Antibody changes against a fish C-type lectin domain-containing protein

The binder covers a largely hydrophobic surface made from both ends of the target, a C-type lectin domain-containing protein from Percomorphaceae. The amino terminus contributes a short helix, a loop and a nearby strand, and the carboxyl terminus adds another helical patch.

Target sequence: MSLCLMLFPVCPAGWKMFSCTCYLFSTKTDSWENGRQDCRDRGAELVTIDTVEKQEFISKTIKADNWIGLNDREKEGTWKWIDGTPLTVGYWRTGEPNNNGPGGEEDCVQIRSGVNAKESWNDVHCDNSLPWICAKKPQYLHEF

Starting antibody Fv, heavy and light variable domains: VH: QVQLQQSGPELVRPGASVKMSCKASGYDITDAFMHWVKQRPGQALEWIGMIYPGEDFTTLNQKFRGKATLNVDKSSNTAYMQLSSLTSEDSAVYYCARQLGFDQYWGQGTTLTVSS VL: DIQMTQSPASLSASVGETVTITCRASENILGLLTWYQQKQGKSPQLLVYNAKNLAEGVPSRFSGSGSGTQFSLKINSLQPEDFGGYFCQHIGPPQMTFGGGTKLEVK

All structures and shifts in binding described here come from computation, not measurement. Numbering runs sequentially along each chain. Binder residues are marked heavy or light, and unmarked residues belong to the target. Each candidate is built on and compared with the reference, the best design up to that point.

Following heavy F33Y and light I91M/P93L, the target is predicted to be bound better than by the starting design. Heavy Y33, in CDR-H1, keeps its ring against L5 and F8, loses P9, and adds a hydrogen bond to the L5 backbone. In CDR-L3, light M91 keeps L141 but releases F8, while light L93 keeps M6 but releases L7. Heavy M50 and light M96 now meet F8, light N50 bonds to the L141 backbone, and light P94 leaves M6. The tyrosine hydroxyl plausibly helps, though no change is isolated. All three carry forward.

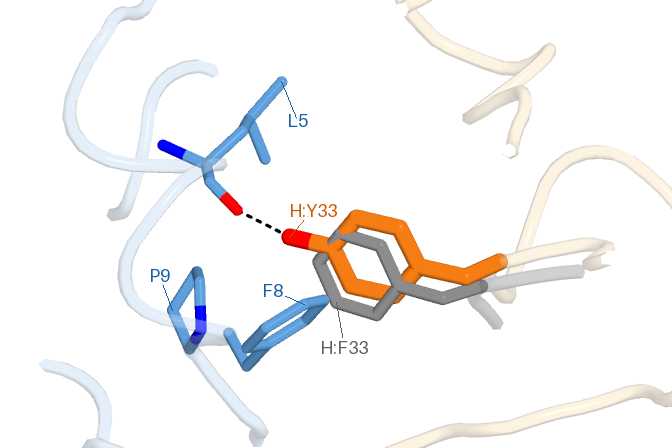
Heavy F33Y beside L5, F8 and P9, with the old side chain gray, the new one orange and target residues blue. Here and below, any dashes link polar atoms that lie close in one sampled model; the text follows the consensus of the predictions, so the two can differ.

Heavy Y33V/Y52G renders the binder far less potent in the prediction. In the reference, both tyrosines lie against L5, with heavy Y52 of CDR-H2 also reaching M17. The candidate cannot be placed reliably, so its contacts are unknown, but removing both rings probably strips much of the cover from L5.

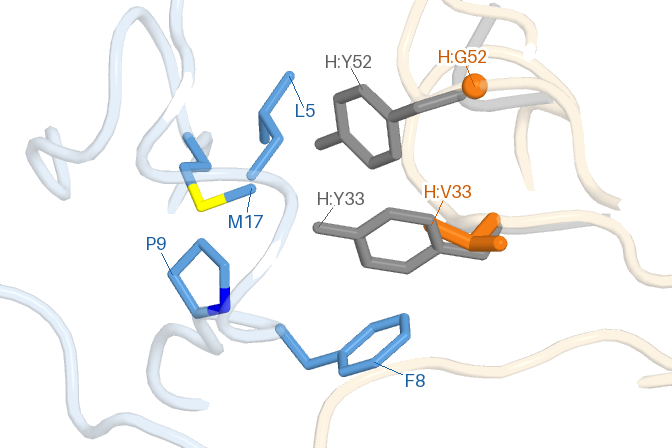
Heavy Y33V/Y52G laid onto the reference pose, near L5, F8, P9 and M17.

For heavy Y33H with light L93D, the computed outcome is a binder likely far looser than the reference. No dependable binding arrangement emerges. Histidine is shorter and more polar than the tyrosine serving L5 and F8, and aspartate brings a charge where leucine met M6. Either could be a poor match for these nonpolar partners.

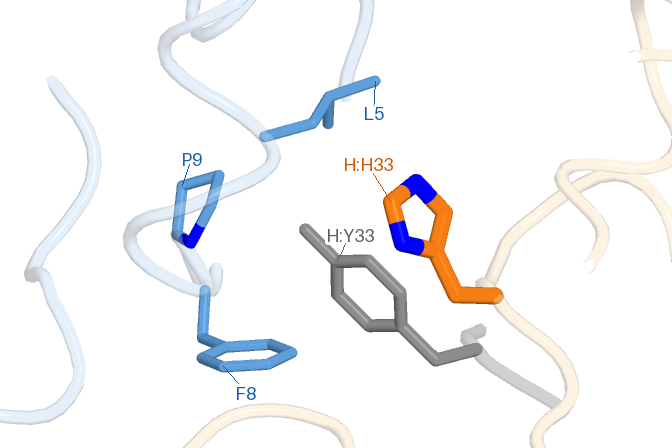
Heavy Y33H laid onto the reference pose, near L5, F8 and P9.

Looking at heavy Y52P/L100V with light N53S, the predicted verdict is strongly unfavorable. Heavy P52 retains L5 but loses M17, and heavy V100, in CDR-H3, falls short of V10, which leucine reached. Light S53 gives up a marginal touch on F144, and light M91 leaves L141. The smaller side chains appear to thin the interface in several places.

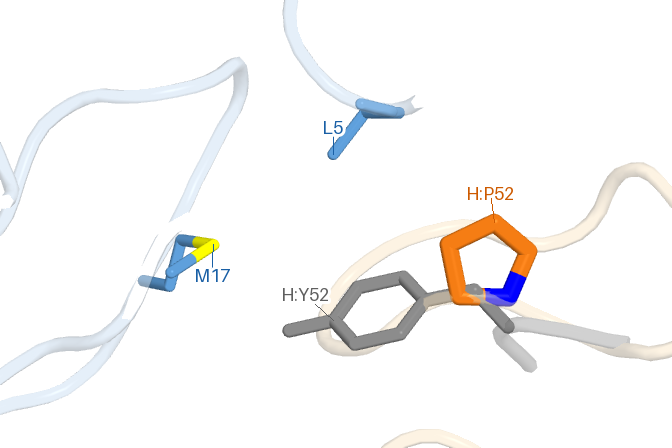
Heavy Y52P with L5 and M17.

With heavy F57W, the target is expected to be bound worse than by the reference. Tryptophan at this CDR-H2 position meets M1, L5 and M6, just as phenylalanine does, so the contacts do not explain the loss. The larger ring may simply fit less comfortably against the helix.

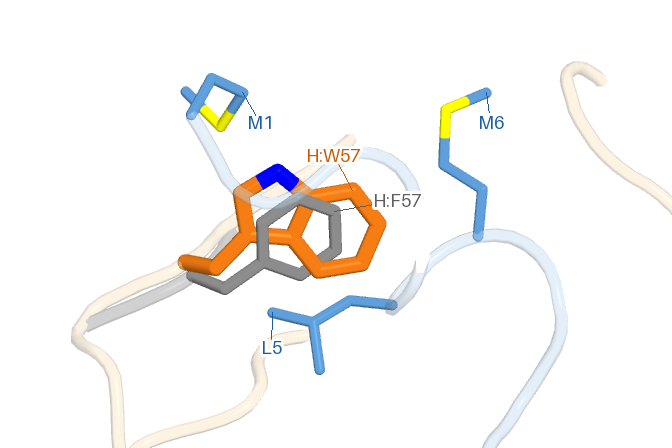
Heavy F57W with M1, L5 and M6.

Heavy Q99D with light N50M/N53V makes the modelled binder far less potent. Heavy D99 loses the glutamine's contact with F8. Light M50, in CDR-L2, rests against L141, H142 and F144, but its side chain cannot supply the asparagine's hydrogen bonds to the L141 and F144 backbone. Light V53 makes no lasting contact. The heavy Y33 bond moves from L5 to P9, heavy Y52 leaves L5, and light M91 leaves L141. A new salt bridge from heavy D28 to K16 and a contact from light L93 to F8 apparently cannot compensate.

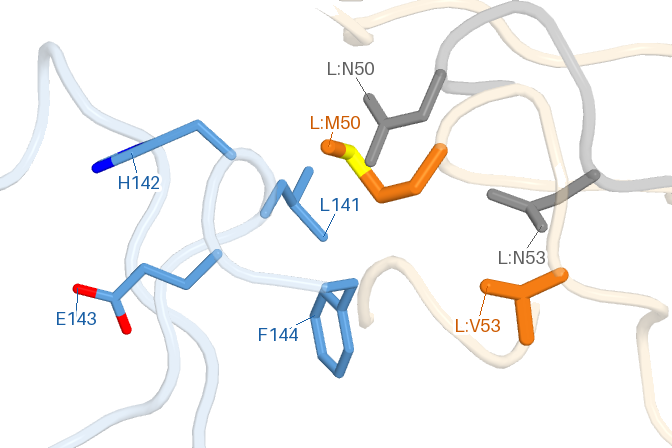
Light N50M/N53V with L141, H142, E143 and F144.

Light G92L is predicted to give a tighter binder than the reference. Neither glycine nor leucine at this CDR-L3 position holds a stable contact with the target. Neighboring light L93 gains F8, however, while heavy M50 loses it. The benefit is probably indirect, perhaps because replacing a flexible glycine steadies the loop. This change carries forward.

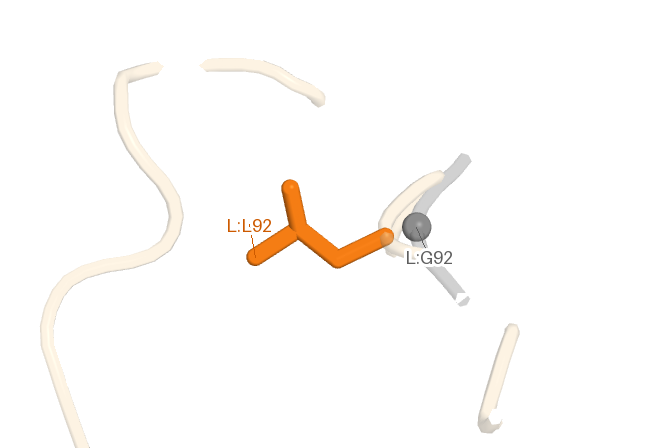
Light G92L, with no target residue close enough to be drawn.

For heavy Y52V with light L93I, the computed verdict is strongly unfavorable. Light I93 meets M6 and F8 as leucine does, whereas heavy V52 reaches neither L5 nor M17, and heavy F57 loses M6. The missing tyrosine ring is the likelier cause, although the two changes are not separated.

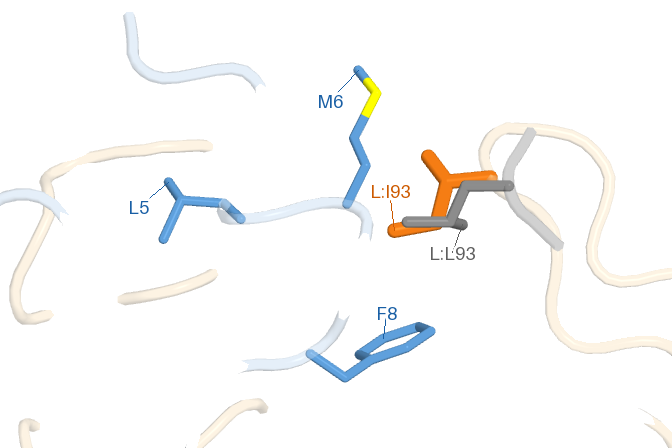
Light L93I with L5, M6 and F8.

Following heavy E55F/F57V and light M91W, predicted binding is far worse than for the reference. In CDR-H2, the changes remove a glutamate that lies along L5 and F18 and bonds to the S19 backbone, together with the ring covering M1, L5 and M6. They also add bulk where light M91 met L141. Any of these could matter, and the modelled complex is too uncertain to say which.

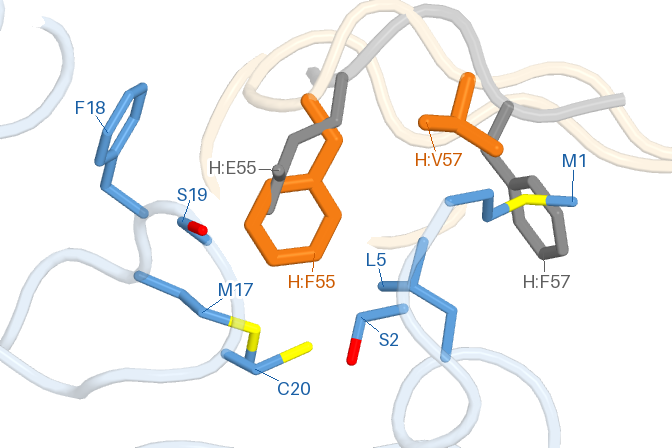
Heavy E55F/F57V with M1, L5, F18, S19 and neighboring target residues.

Heavy Y52G/L100F with light L93A leaves the binder far less potent by prediction. Glycine and alanine discard side chains that covered L5, M17, M6 and F8, which may leave the helix poorly held. With no trustworthy placement, there is no telling whether heavy F100 could take over the leucine's contact with V10.

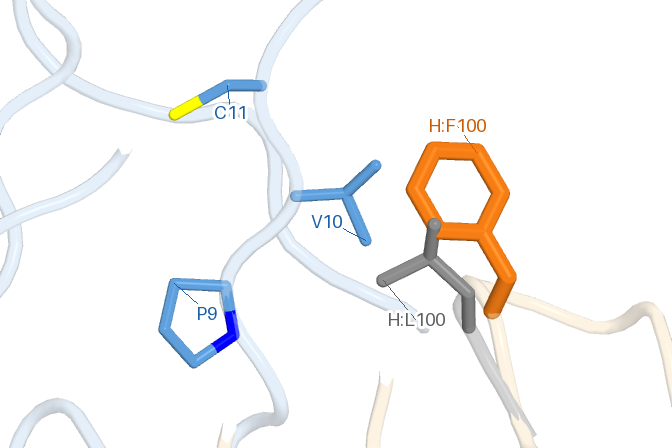
Heavy L100F with P9, V10 and C11.

Heavy E55H/G101M/F102W is computed to yield a looser binder than the reference. Heavy H55 trades L5, F18 and the S19 bond for contact with K16 and M17 and a bond to the M17 backbone. In CDR-H3, heavy M101 reaches V10 and F144, where glycine only grazed the target, and heavy W102 adds L141 and backbone bonds to L141 and F144. But the binder shifts: the heavy Y33 bond moves to P9, heavy Y52 leaves L5, and heavy F57 exchanges M1 for P9 and M17. Disturbing the hold on the helix may cost more than the new contacts return.

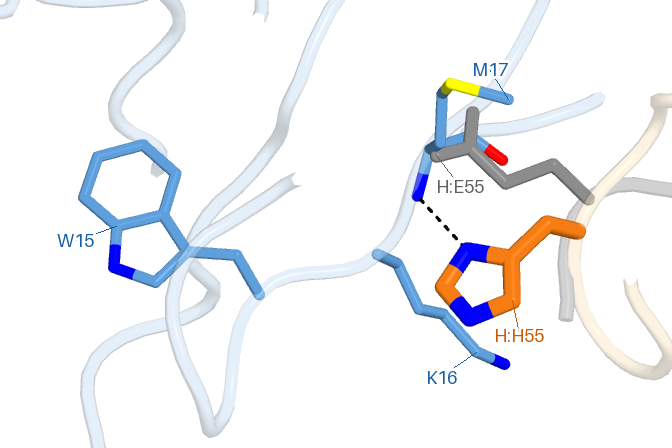
Heavy E55H with W15, K16 and M17, the old binder laid onto the new pose.

Looking at heavy L100Y with light Q95P, the predicted verdict is favorable. Heavy Y100 keeps V10, extends to M17 and hydrogen-bonds to the C11 backbone. Light P95, like the glutamine, stays off the target, though it may stiffen CDR-L3. Heavy M50 and light M91 regain F8, and heavy F102 regains L141. Meanwhile heavy Y52 loses M17, and backbone bonds from light N50 to L141 and light N53 to F144 disappear. The tyrosine's reach and hydroxyl offer the more direct explanation, but proline may contribute. Both carry forward.

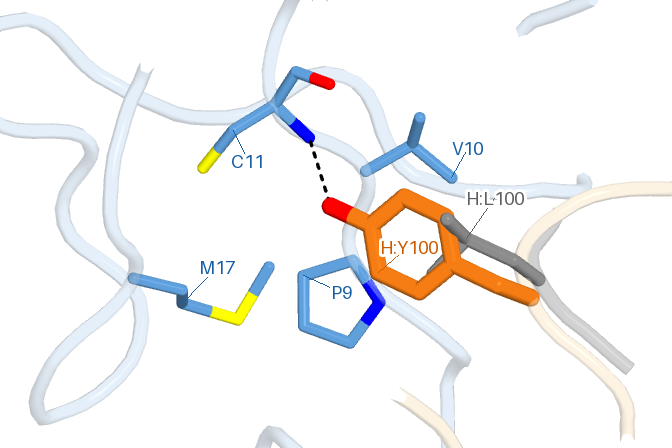
Heavy L100Y with P9, V10, C11 and M17.

After heavy F57L/F102L, the target is expected to be bound worse than by the reference. Heavy L57 retains M1 but loses L5 and M6, heavy L102 retains F144 but loses L141, and light L93 leaves L7. Leucine is hydrophobic too, but seems unable to span as much surface as these rings.

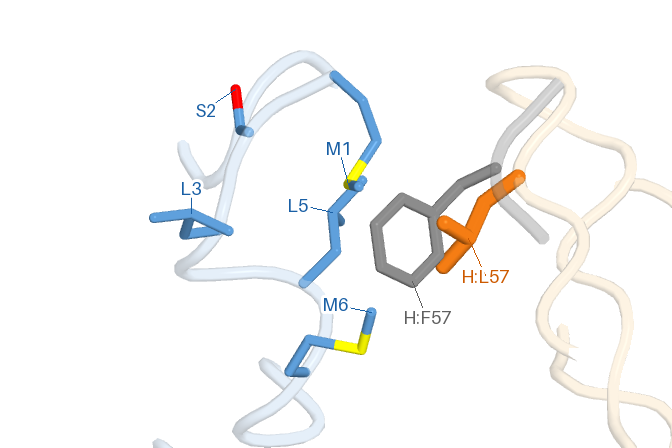
Heavy F57L with M1, S2, L3, L5 and M6.

Heavy Y33F/F57Y/Y100M renders the modelled binder far less potent. Heavy F33 meets L5, F8 and P9 but cannot bond to the L5 backbone. Heavy M100 keeps only V10, losing M17 and the C11 bond, and heavy Y57 loses M6. Elsewhere, heavy D31 forms a salt bridge with K16, and L141 gains light N50 and light M91 but loses heavy F102, while light L93 leaves L7. The result suggests that hydroxyls help where they find a backbone partner, which the one on heavy Y57 does not.

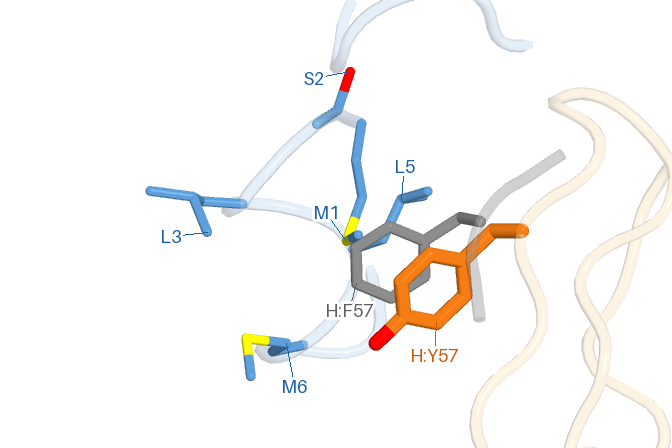
Heavy F57Y with M1, S2, L3, L5 and M6.

For heavy Y33N/E55D/Y100V, the prediction is a binder likely far looser than the reference. The complex has no credible geometry to inspect. All three replacements shorten side chains that bonded to target backbone, at L5, S19 and C11 respectively. Aspartate preserves the glutamate's charge but may lack the necessary reach.

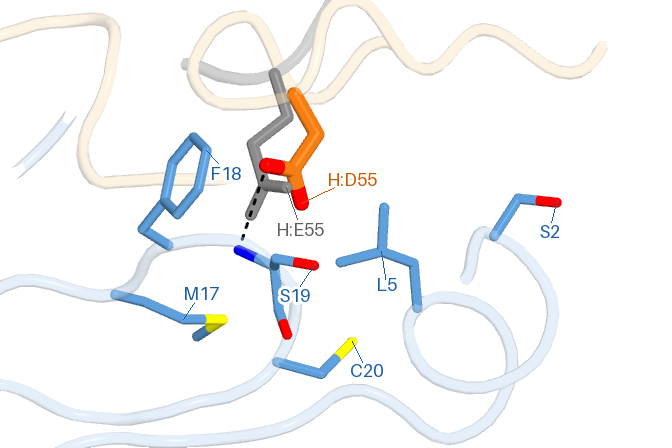
Heavy E55D with S2, L5, F18, S19 and neighboring target residues.

On heavy Y100K with light L32G, the computed verdict is unfavorable. Heavy K100 holds none of the tyrosine's contacts with V10, C11 and M17, and light G32, in CDR-L1, gives up L141 and H142. Heavy Y52 recovers M17 and light L92 picks up H142, which may soften the loss.

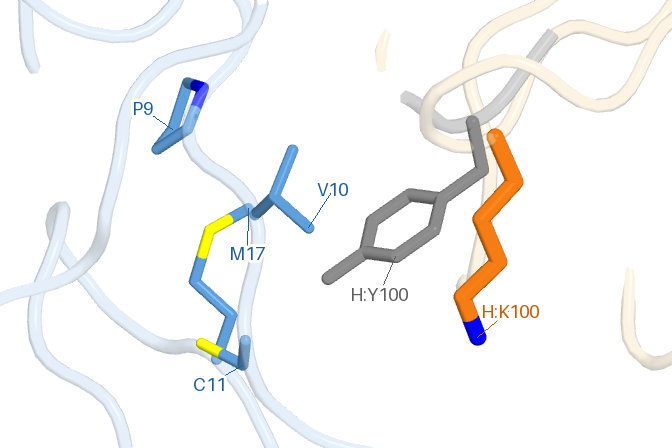
Heavy Y100K with P9, V10, C11 and M17.

The best design overall carries heavy F33Y/L100Y and light I91M/G92L/P93L/Q95P. It is predicted to bind far better than the start, with a confidently modelled interface.

Final sequence: VH: QVQLQQSGPELVRPGASVKMSCKASGYDITDAYMHWVKQRPGQALEWIGMIYPGEDFTTLNQKFRGKATLNVDKSSNTAYMQLSSLTSEDSAVYYCARQYGFDQYWGQGTTLTVSS VL: DIQMTQSPASLSASVGETVTITCRASENILGLLTWYQQKQGKSPQLLVYNAKNLAEGVPSRFSGSGSGTQFSLKINSLQPEDFGGYFCQHMLLPPMTFGGGTKLEVK

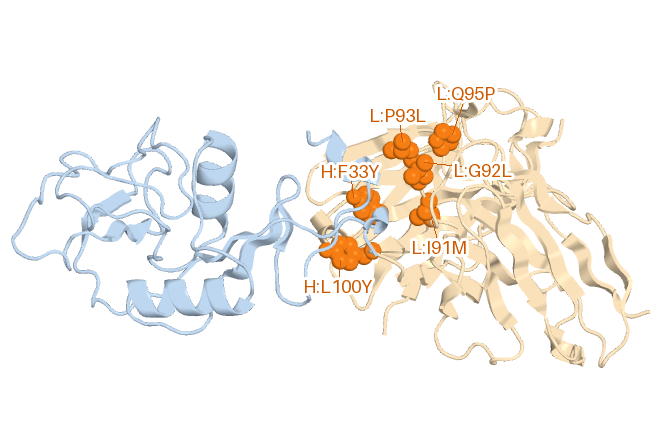
The final complex, with the target pale blue, the binder pale orange and side chains that differ from the start as orange spheres.

The predictions favor a close hydrophobic fit around L5 and F8, supported by hydrogen bonds to target backbone. F8 is surrounded by heavy Y33, H35, M50 and Q99 and light M91 and M96. Tyrosine is favored at heavy 33 and 100, where it combines ring contact with bonds to L5 and C11. L5 also draws on a ring at heavy 52, phenylalanine at heavy 57, and glutamate at heavy 55, which reaches the S19 backbone. Light L93 and P94 provide nonpolar cover for L7 and M6. At the other terminus, heavy F102 and light L30 and L32 cover L141, H142 and F144. Leucine at light 92 is favored even without a direct contact.

The predictions argue against shrinking the contact rings, enlarging heavy 57 to tryptophan, placing charges at heavy 99, heavy 100 or light 93, or trading the hold on L5 for contacts elsewhere, including salt bridges to K16. Only heavy F57W and light G92L are tested alone, so the other preferences remain inferences from combined changes.